# A nanobody against an acidic surface of a carrier domain

A leucine set among acidic side chains marks this site on the carrier domain-containing protein of Gammaproteobacteria bacterium SG8_31. Every structure described here is a computed model, and every effect on binding is a prediction rather than a measurement.

Target sequence: MATYEECLKIVRDVLGDQLEPGKTADEKDALVADLGMGSLQMLELVVEIEDLLDISLPLNQLPEIQTVEDFARMLESVSAGSSQ

Starting nanobody: DVQLVESGGGLVQAGGSLRVSCAASGRTVRLNVIGWFRQAPGKEREFVAAINIYTGKTYYADSVKGRFTISRDSAKNTVYLQMNSLKPEDTAVYYCAADRVRRGQTVITLSNVVYWGQGTQVTVSS

Backbone model:
């Protein structure tokens, strides 16, 4: 069972690996506005995490995902199997 | 970057047991599978066992099934290979190997390995 902190670390690490060297993603950063992610980069993030964890992420929830924290919460929900 | 450090190799009698471990450090998000290859004198390096450190799914070469068990710790950065019922044929340098495999793909192959450890010698005497 993955905690929010574990999920946040994974998301931040994957983003950091995709971003330019030395750049980090903060929990409150907006994926588009602060990190400059377009539709392609968002899909790449999803695919990379699906590959890393061997899971399927709910693509229908992506429009609601605005920040790094939002993504980490979605990941936590999927890995825990609970909506609460 | 990622670093892999093996430990636990040594000399053991045939029929005995030995446990080797591999500790991964650094940017470990760049990998999801850690496993073991081995190379006996005069032979090519061959796959032994692997584990997906996130799912716990394991993979074994036919030659070691039932005798070797691969496992991970709860932190997912250390992988263990428990080797039981050892035979002289198991004598080799055991290399920790790691890769980032795609969802739905097979376990790591020699050509796909991205990170290698330095190896640890396992010698099985008769």
């Amino acid at each position: 069972m993955a905690t929010y902190e574990e999920c946040l670390k994974i998301v931040r690490d994957v983003l950091g690996d995709q971003l330019e060297p030395g750049k980090t993603a903060d929990e409150k950063d907006a994926l588009v506005a602060d990190l400059g992610m377009g539709s392609l980069q968002m899909l790449e993030l999803v695919v990379e995490i699906e590959d890393l964890l061997d899971i399927s992420l709910p693509l229908n929830q992506l429009p609601e995902i605005q920040t790094v924290e939002d993504f980490a919460r979605m990941l936590e929900s999927v890995s825990a199997g609970s909506s609460q | 970057d990622v670093q892999l450090v093996e430990s636990g190799g040594g000399l053991v009698q045939a029929g005995g047991s030995l446990r080797v471990s591999c500790a991964a450090s650094g940017r470990t998000v760049r990998l999801n599978v850690i496993g073991w290859f081995r190379q006996a004198p005069g032979k090519e390096r061959e796959f032994v066992a692997a584990i997906n450190i996130y799912t716990g799914k394991t993979y074994y070469a036919d030659s070691v099934k039932g005798r070797f068990t691969i496992s991970r710790d709860s932190a997912k950065n250390t992988v263990y290979l428990q080797m039981n019922s050892l035979k002289p044929e198991d004598t080799a340098v055991y290399y920790c190997a790691a890769d980032r495999v795609r969802r739905g793909q097979t376990v790591i192959t020699l050509s796909n390995v991205v990170y290698w450890g330095q190896g640890t010698q396992v010698t099985v005497s008769s």

Numbering runs sequentially along each chain and follows no antibody scheme. The leucine, target Leu52, meets Asn32 from the binder's CDR1 loop, Tyr54 from CDR2 and Arg100 from CDR3. Around it, binder arginines pair with target Asp17, Glu48, Glu50 and Asp51. Each variant introduces substitutions into the incumbent, the best binder design so far.

## The helical acids and CDR2

R30H replaces binder Arg30, which lies against target Asp17 in a salt bridge. The substitution is predicted to be neutral and is not kept. His30 hydrogen-bonds to target Asp17 and Glu48, which may compensate for the lost charge pair.

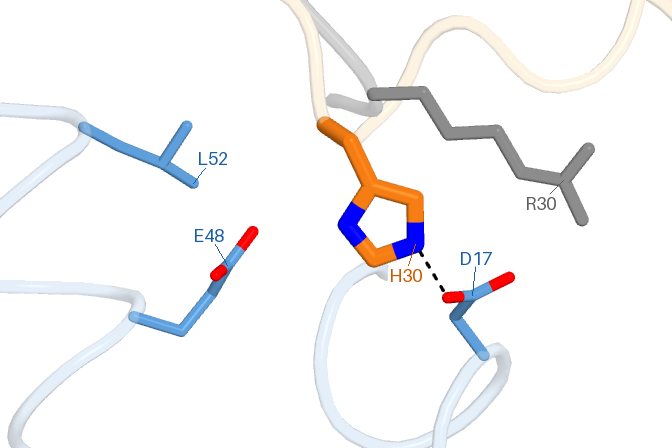
R30H, with the old side chain in gray, the new one in orange, and target Asp17, Glu48 and Leu52 in blue. Throughout, dashed lines are the polar contacts of just the one model drawn; some don't hold up in repeat predictions, and the text doesn't count them.

R100H alters binder Arg100, which rests on target Leu52 and engages Glu48 through a salt bridge and a hydrogen bond to its backbone. The variant scores about level with the starting design, which remains the incumbent. Its placement on the target is uncertain, so contacts cannot explain the result.

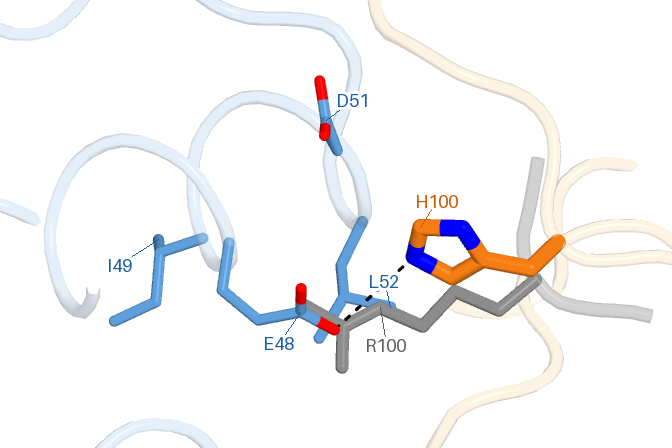
R100H beside target Glu48, Ile49, Asp51 and Leu52.

I53T changes binder Ile53, which has no stable contact with the target. It is predicted to be beneficial and is carried forward. Thr53 also stays off the target, but binder Arg30 now pairs with target Glu48 and binder Thr55 meets target Leu53, while binder Arg100 loses some contacts. The effect is probably indirect, perhaps through loop shape.

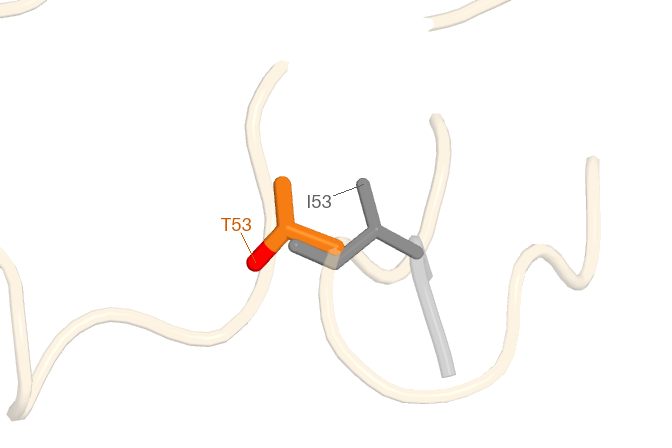
I53T, with no target residue near enough to draw.

R30H is next applied to this incumbent, whose Arg30 forms salt bridges with target Asp17 and Glu48. It is again predicted to be neutral and is set aside. Histidine hydrogen-bonds to both acids, suggesting that a polar partner can serve here without a full positive charge.

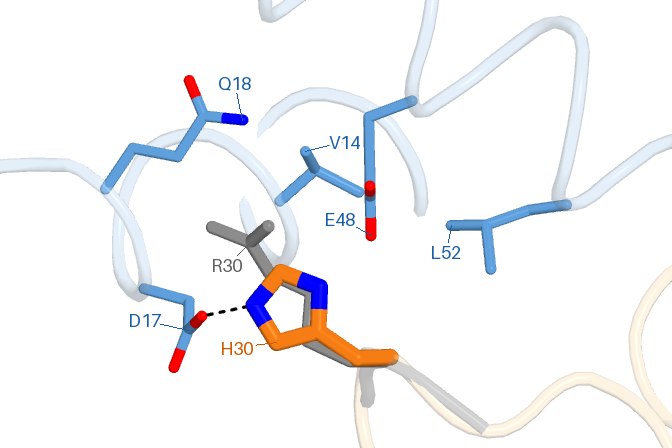
R30H among target Val14, Asp17, Gln18, Glu48 and Leu52.

## The nonpolar patch and the CDR1 edge

Y54E and T55K together replace binder Tyr54, which covers target Ile10, Leu52 and Leu53, and binder Thr55, which also touches Leu53. The pair is predicted to be severely damaging. No reliable binding arrangement emerges. Charged groups are costly to bury against nonpolar side chains, a plausible cause, although the two effects cannot be separated.

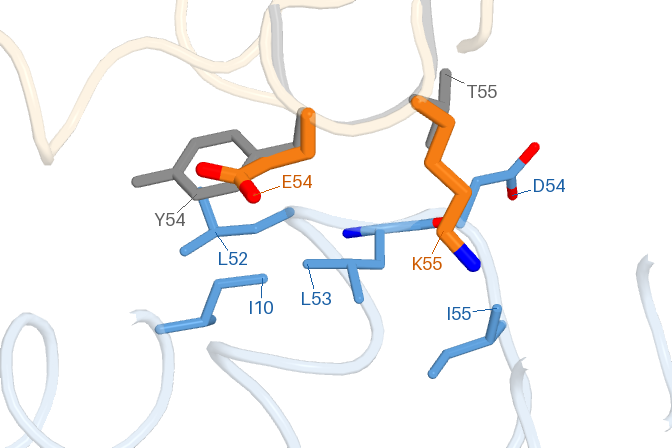
Y54E and T55K laid onto the earlier design's pose, with target Ile10, Leu52, Leu53, Asp54 and Ile55.

R27L substitutes leucine for binder Arg27, a salt-bridge partner of target Asp17. The variant scores far below the incumbent, and its position on the target is unresolved. Leucine's side chain offers an aspartate neither charge nor hydrogen bonds, which suggests that the arginine helps anchor CDR1.

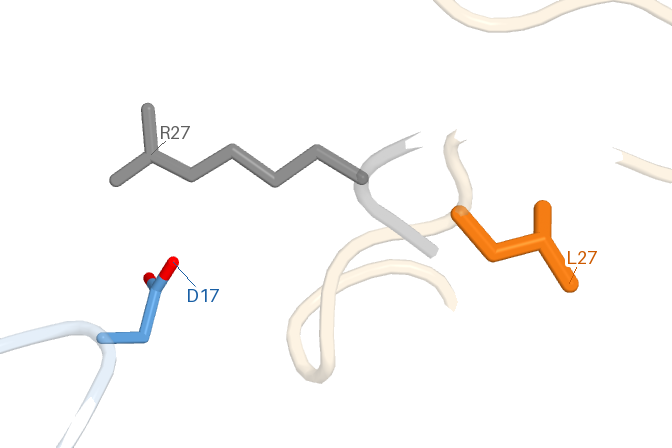
R27L laid onto the earlier design's pose, with target Asp17.

## CDR3 and its neighbouring loops

V101L and V114L enlarge binder Val101, which only grazes target Asp51, and binder Val114, which has no lasting target contact. The combination is predicted to be advantageous and becomes the incumbent. Neither leucine adds a contact, although binder Arg27 gains a hydrogen bond to the backbone of target Asp17. The contacts explain little, and neither substitution can be credited alone.

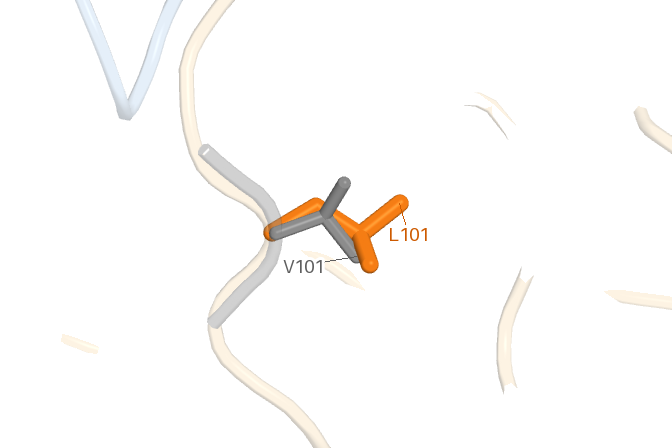
V101L, with no target residue close enough to show.

R100E is paired with R103N. Binder Arg100 now forms salt bridges with target Glu48 and Asp51, while binder Arg103 pairs with target Glu50, lies along Asp54 and Ile55, and hydrogen-bonds to Asp51, Ile55 and Ser56. The variant is predicted to be strongly deleterious. It cannot be placed reliably, probably because removing two positive charges and adding a negative one suits this acidic surface poorly.

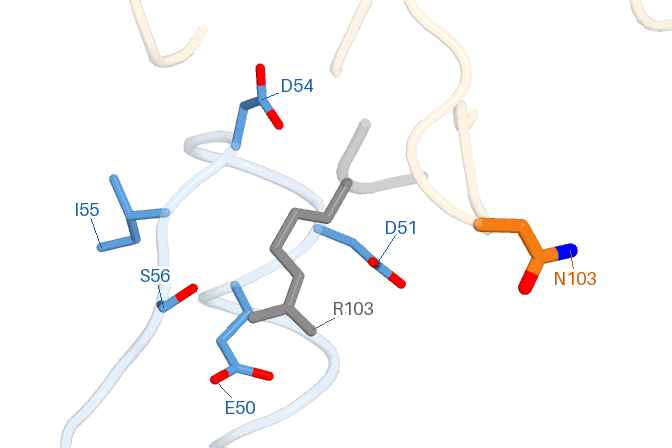
R103N laid onto the earlier design's pose, with target Glu50, Asp51, Asp54, Ile55 and Ser56.

V29I lengthens binder Val29, which nestles against target Asp13, Val14 and Asp17. It scores below the incumbent. Ile29 loses target Val14, and binder Arg27 loses its hydrogen bond to the target backbone, as though the extra carbon displaces the loop from a snug fit.

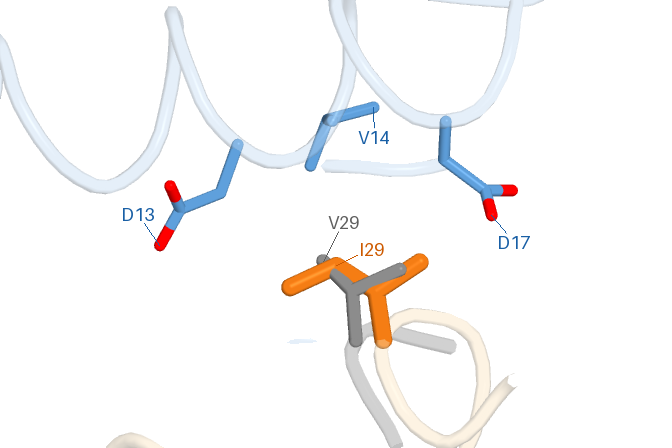
V29I against target Asp13, Val14 and Asp17.

N112S shortens binder Asn112, which makes no persistent target contact. It is predicted to be tolerated, without gain, and is not retained. Ser112 likewise stays out of the interface, consistent with the unchanged standing.

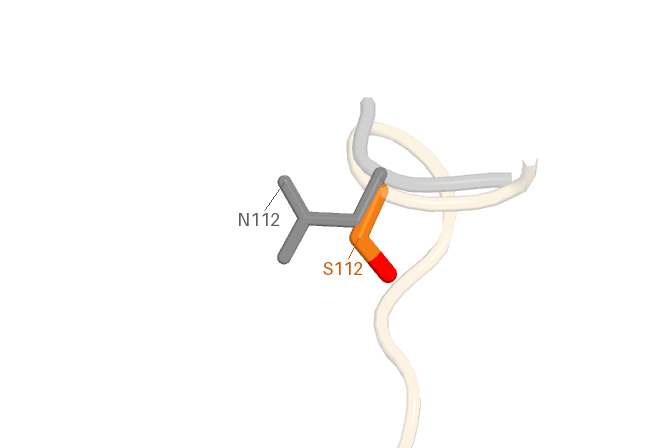
N112S, with no target residue within drawing range.

R30H and R100H are now combined, replacing the binder arginines that pair with target Asp17, Glu48 and Asp51. The variant scores above the incumbent and succeeds it. His30 merely brushes target Glu48 and Leu52, while His100 hydrogen-bonds to target Glu48 and rests on Asp51. These sparser contacts do not explain the gain. Each substitution is neutral alone in earlier designs, so either their pairing or the intervening changes may matter.

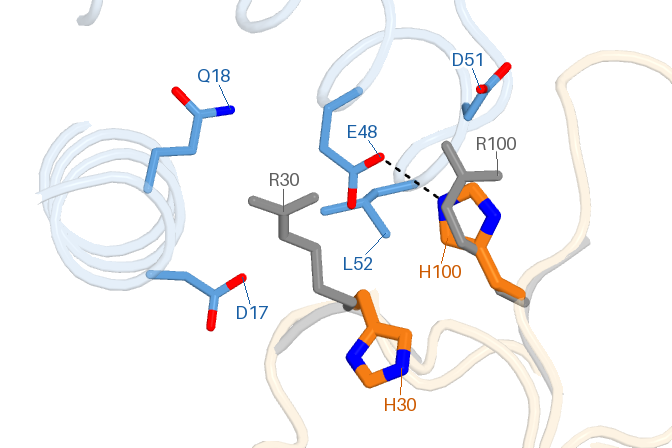
R100H and R30H with target Asp17, Gln18, Glu48, Asp51 and Leu52.

N52G and R102L alter binder Asn52, in marginal contact with target Leu52, and binder Arg102, which leans on target Asp51. Together they are predicted to be deleterious. Gly52 has no stable contact and Leu102 scarcely reaches Asp51, while binder His100 trades target Glu48 and Asp51 for Leu52. A more flexible CDR2 or the loss of positive charge could be responsible.

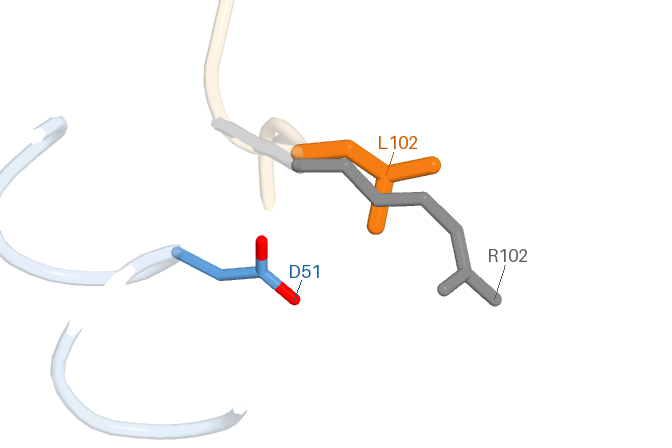
R102L beside target Asp51.

D99I replaces binder Asp99, which has no consistent partner on the target. It is predicted to be beneficial and is adopted. Ile99 has no such partner either, but binder His30 gains hydrogen bonds to target Asp17 and Glu48, while binder His100 and Arg103 lose theirs to target Glu48 and Ile55, respectively. Removing a negative charge near an acidic target may help, as may a shift in CDR3.

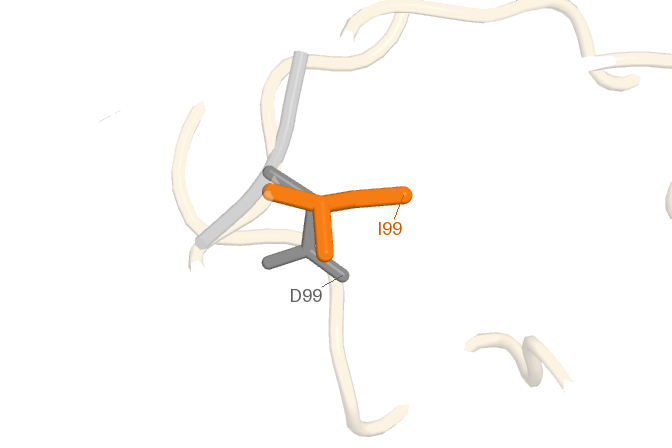
D99I, with no target residue near enough to appear.

## The target loop and adjoining helices

N32S is tried with R103Y. Binder Asn32 sits on target Leu52 and hydrogen-bonds to the Asp51 backbone, and binder Arg103 spans from target Glu50 to the loop at Ser56. The variant scores far below the incumbent. Ser32 bonds to the Leu52 backbone instead, and Tyr103 still lies along the target loop but lacks the Glu50 salt bridge and Ser56 hydrogen bond. Packing may be a poor replacement for those polar links, though N32S could also contribute.

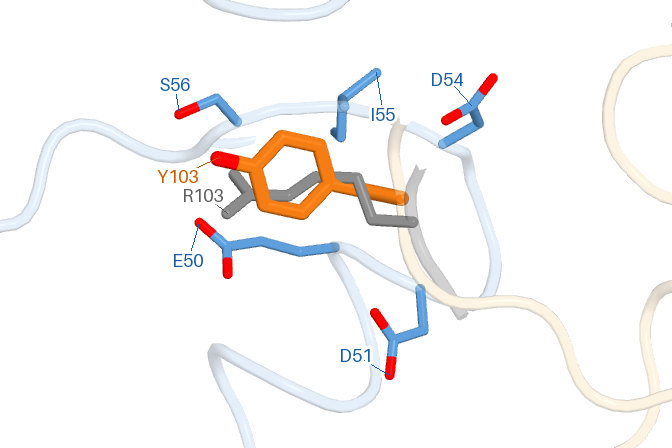
R103Y with target Glu50, Asp51, Asp54, Ile55 and Ser56.

Y54A trims binder Tyr54, whose ring lies on target Ile10, Leu52 and Leu53, to a methyl group. It is predicted to be highly damaging, and the model settles on no dependable complex. As a lone substitution it implicates the tyrosine directly, most likely because alanine is too small to cover the patch.

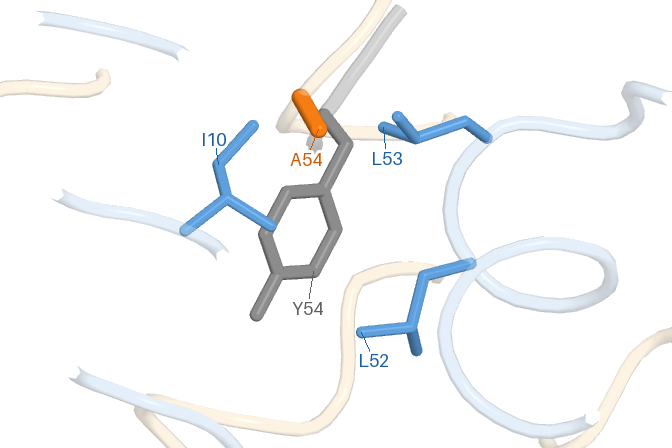
Y54A laid onto the earlier design's pose, with target Ile10, Leu52 and Leu53.

Y54Q and G104A change the same tyrosine along with binder Gly104, whose backbone hydrogen-bonds to target Asp54. The predicted effect is strongly deleterious, again without a well-defined complex. Polar glutamine is probably a poor stand-in for the ring, and any separate cost of G104A is unknown.

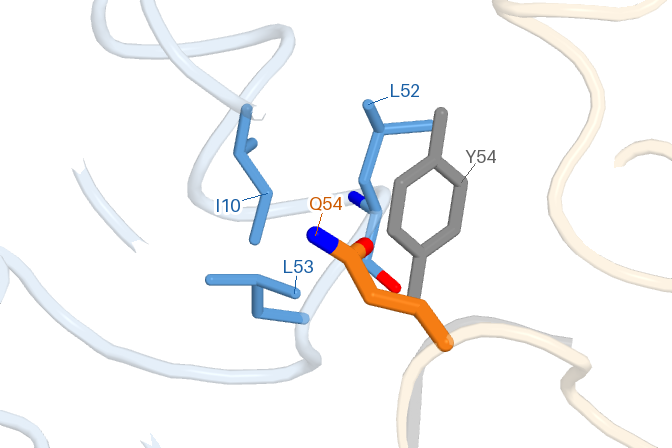
Y54Q laid onto the earlier design's pose, with target Ile10, Leu52 and Leu53.

R27E and L101Y replace binder Arg27, paired with target Asp17, and binder Leu101, which skims target Asp51. This variant scores far below the incumbent. Glu27 has no stable target contact, and Tyr101 remains peripheral. Loss of the salt bridge, perhaps compounded by repulsion, would agree with R27L, although the tyrosine may share responsibility.

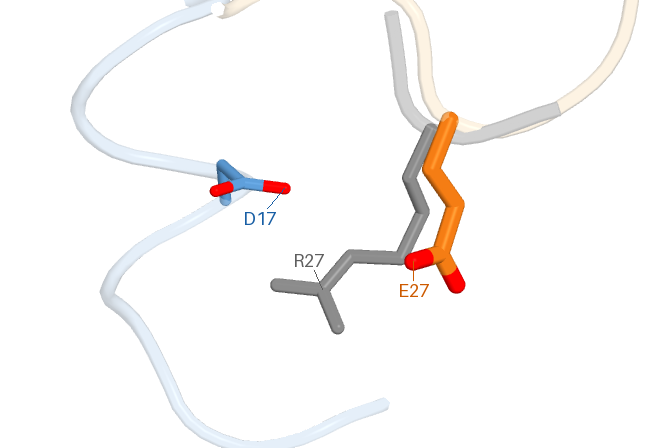
R27E with target Asp17.

## The interface as a whole

The best design overall carries R30H, I53T, D99I, R100H, V101L and V114L. It scores far above the starting nanobody, and its interface is predicted with moderate confidence.

Final nanobody: DVQLVESGGGLVQAGGSLRVSCAASGRTVHLNVIGWFRQAPGKEREFVAAINTYTGKTYYADSVKGRFTISRDSAKNTVYLQMNSLKPEDTAVYYCAAIHLRRGQTVITLSNVLYWGQGTQVTVSS

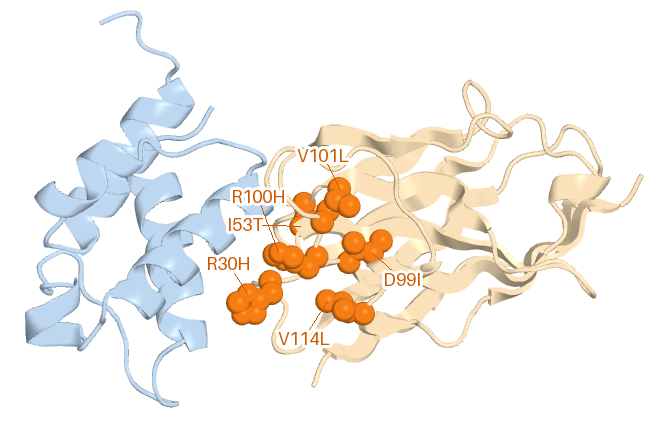
The final complex, with the target in pale blue, the binder in pale orange and side chains that differ from the start as orange spheres.

The predictions favor a binder that covers the nonpolar patch and meets the surrounding acids with positive or hydrogen-bonding groups. The clearest preferences are tyrosine at binder position 54, over target Ile10, Leu52 and Leu53, and arginine at binder position 27, opposite target Asp17. At binder position 29, compact valine is preferred to isoleucine. Binder Arg103 appears to secure target Glu50 and the adjoining loop, with binder Asn32 on target Leu52, although the evidence for both comes from paired substitutions.

Not every acid needs an arginine: histidines at binder positions 30 and 100 are favored together. Positions without direct contact also count, with threonine preferred at binder position 53 and isoleucine over aspartate at 99. The predictions argue against small or polar aliphatic replacements for binder Tyr54, extra bulk at 29, loss of the positive charge at 27 and probably 103, and new acidic side chains facing this already acidic surface.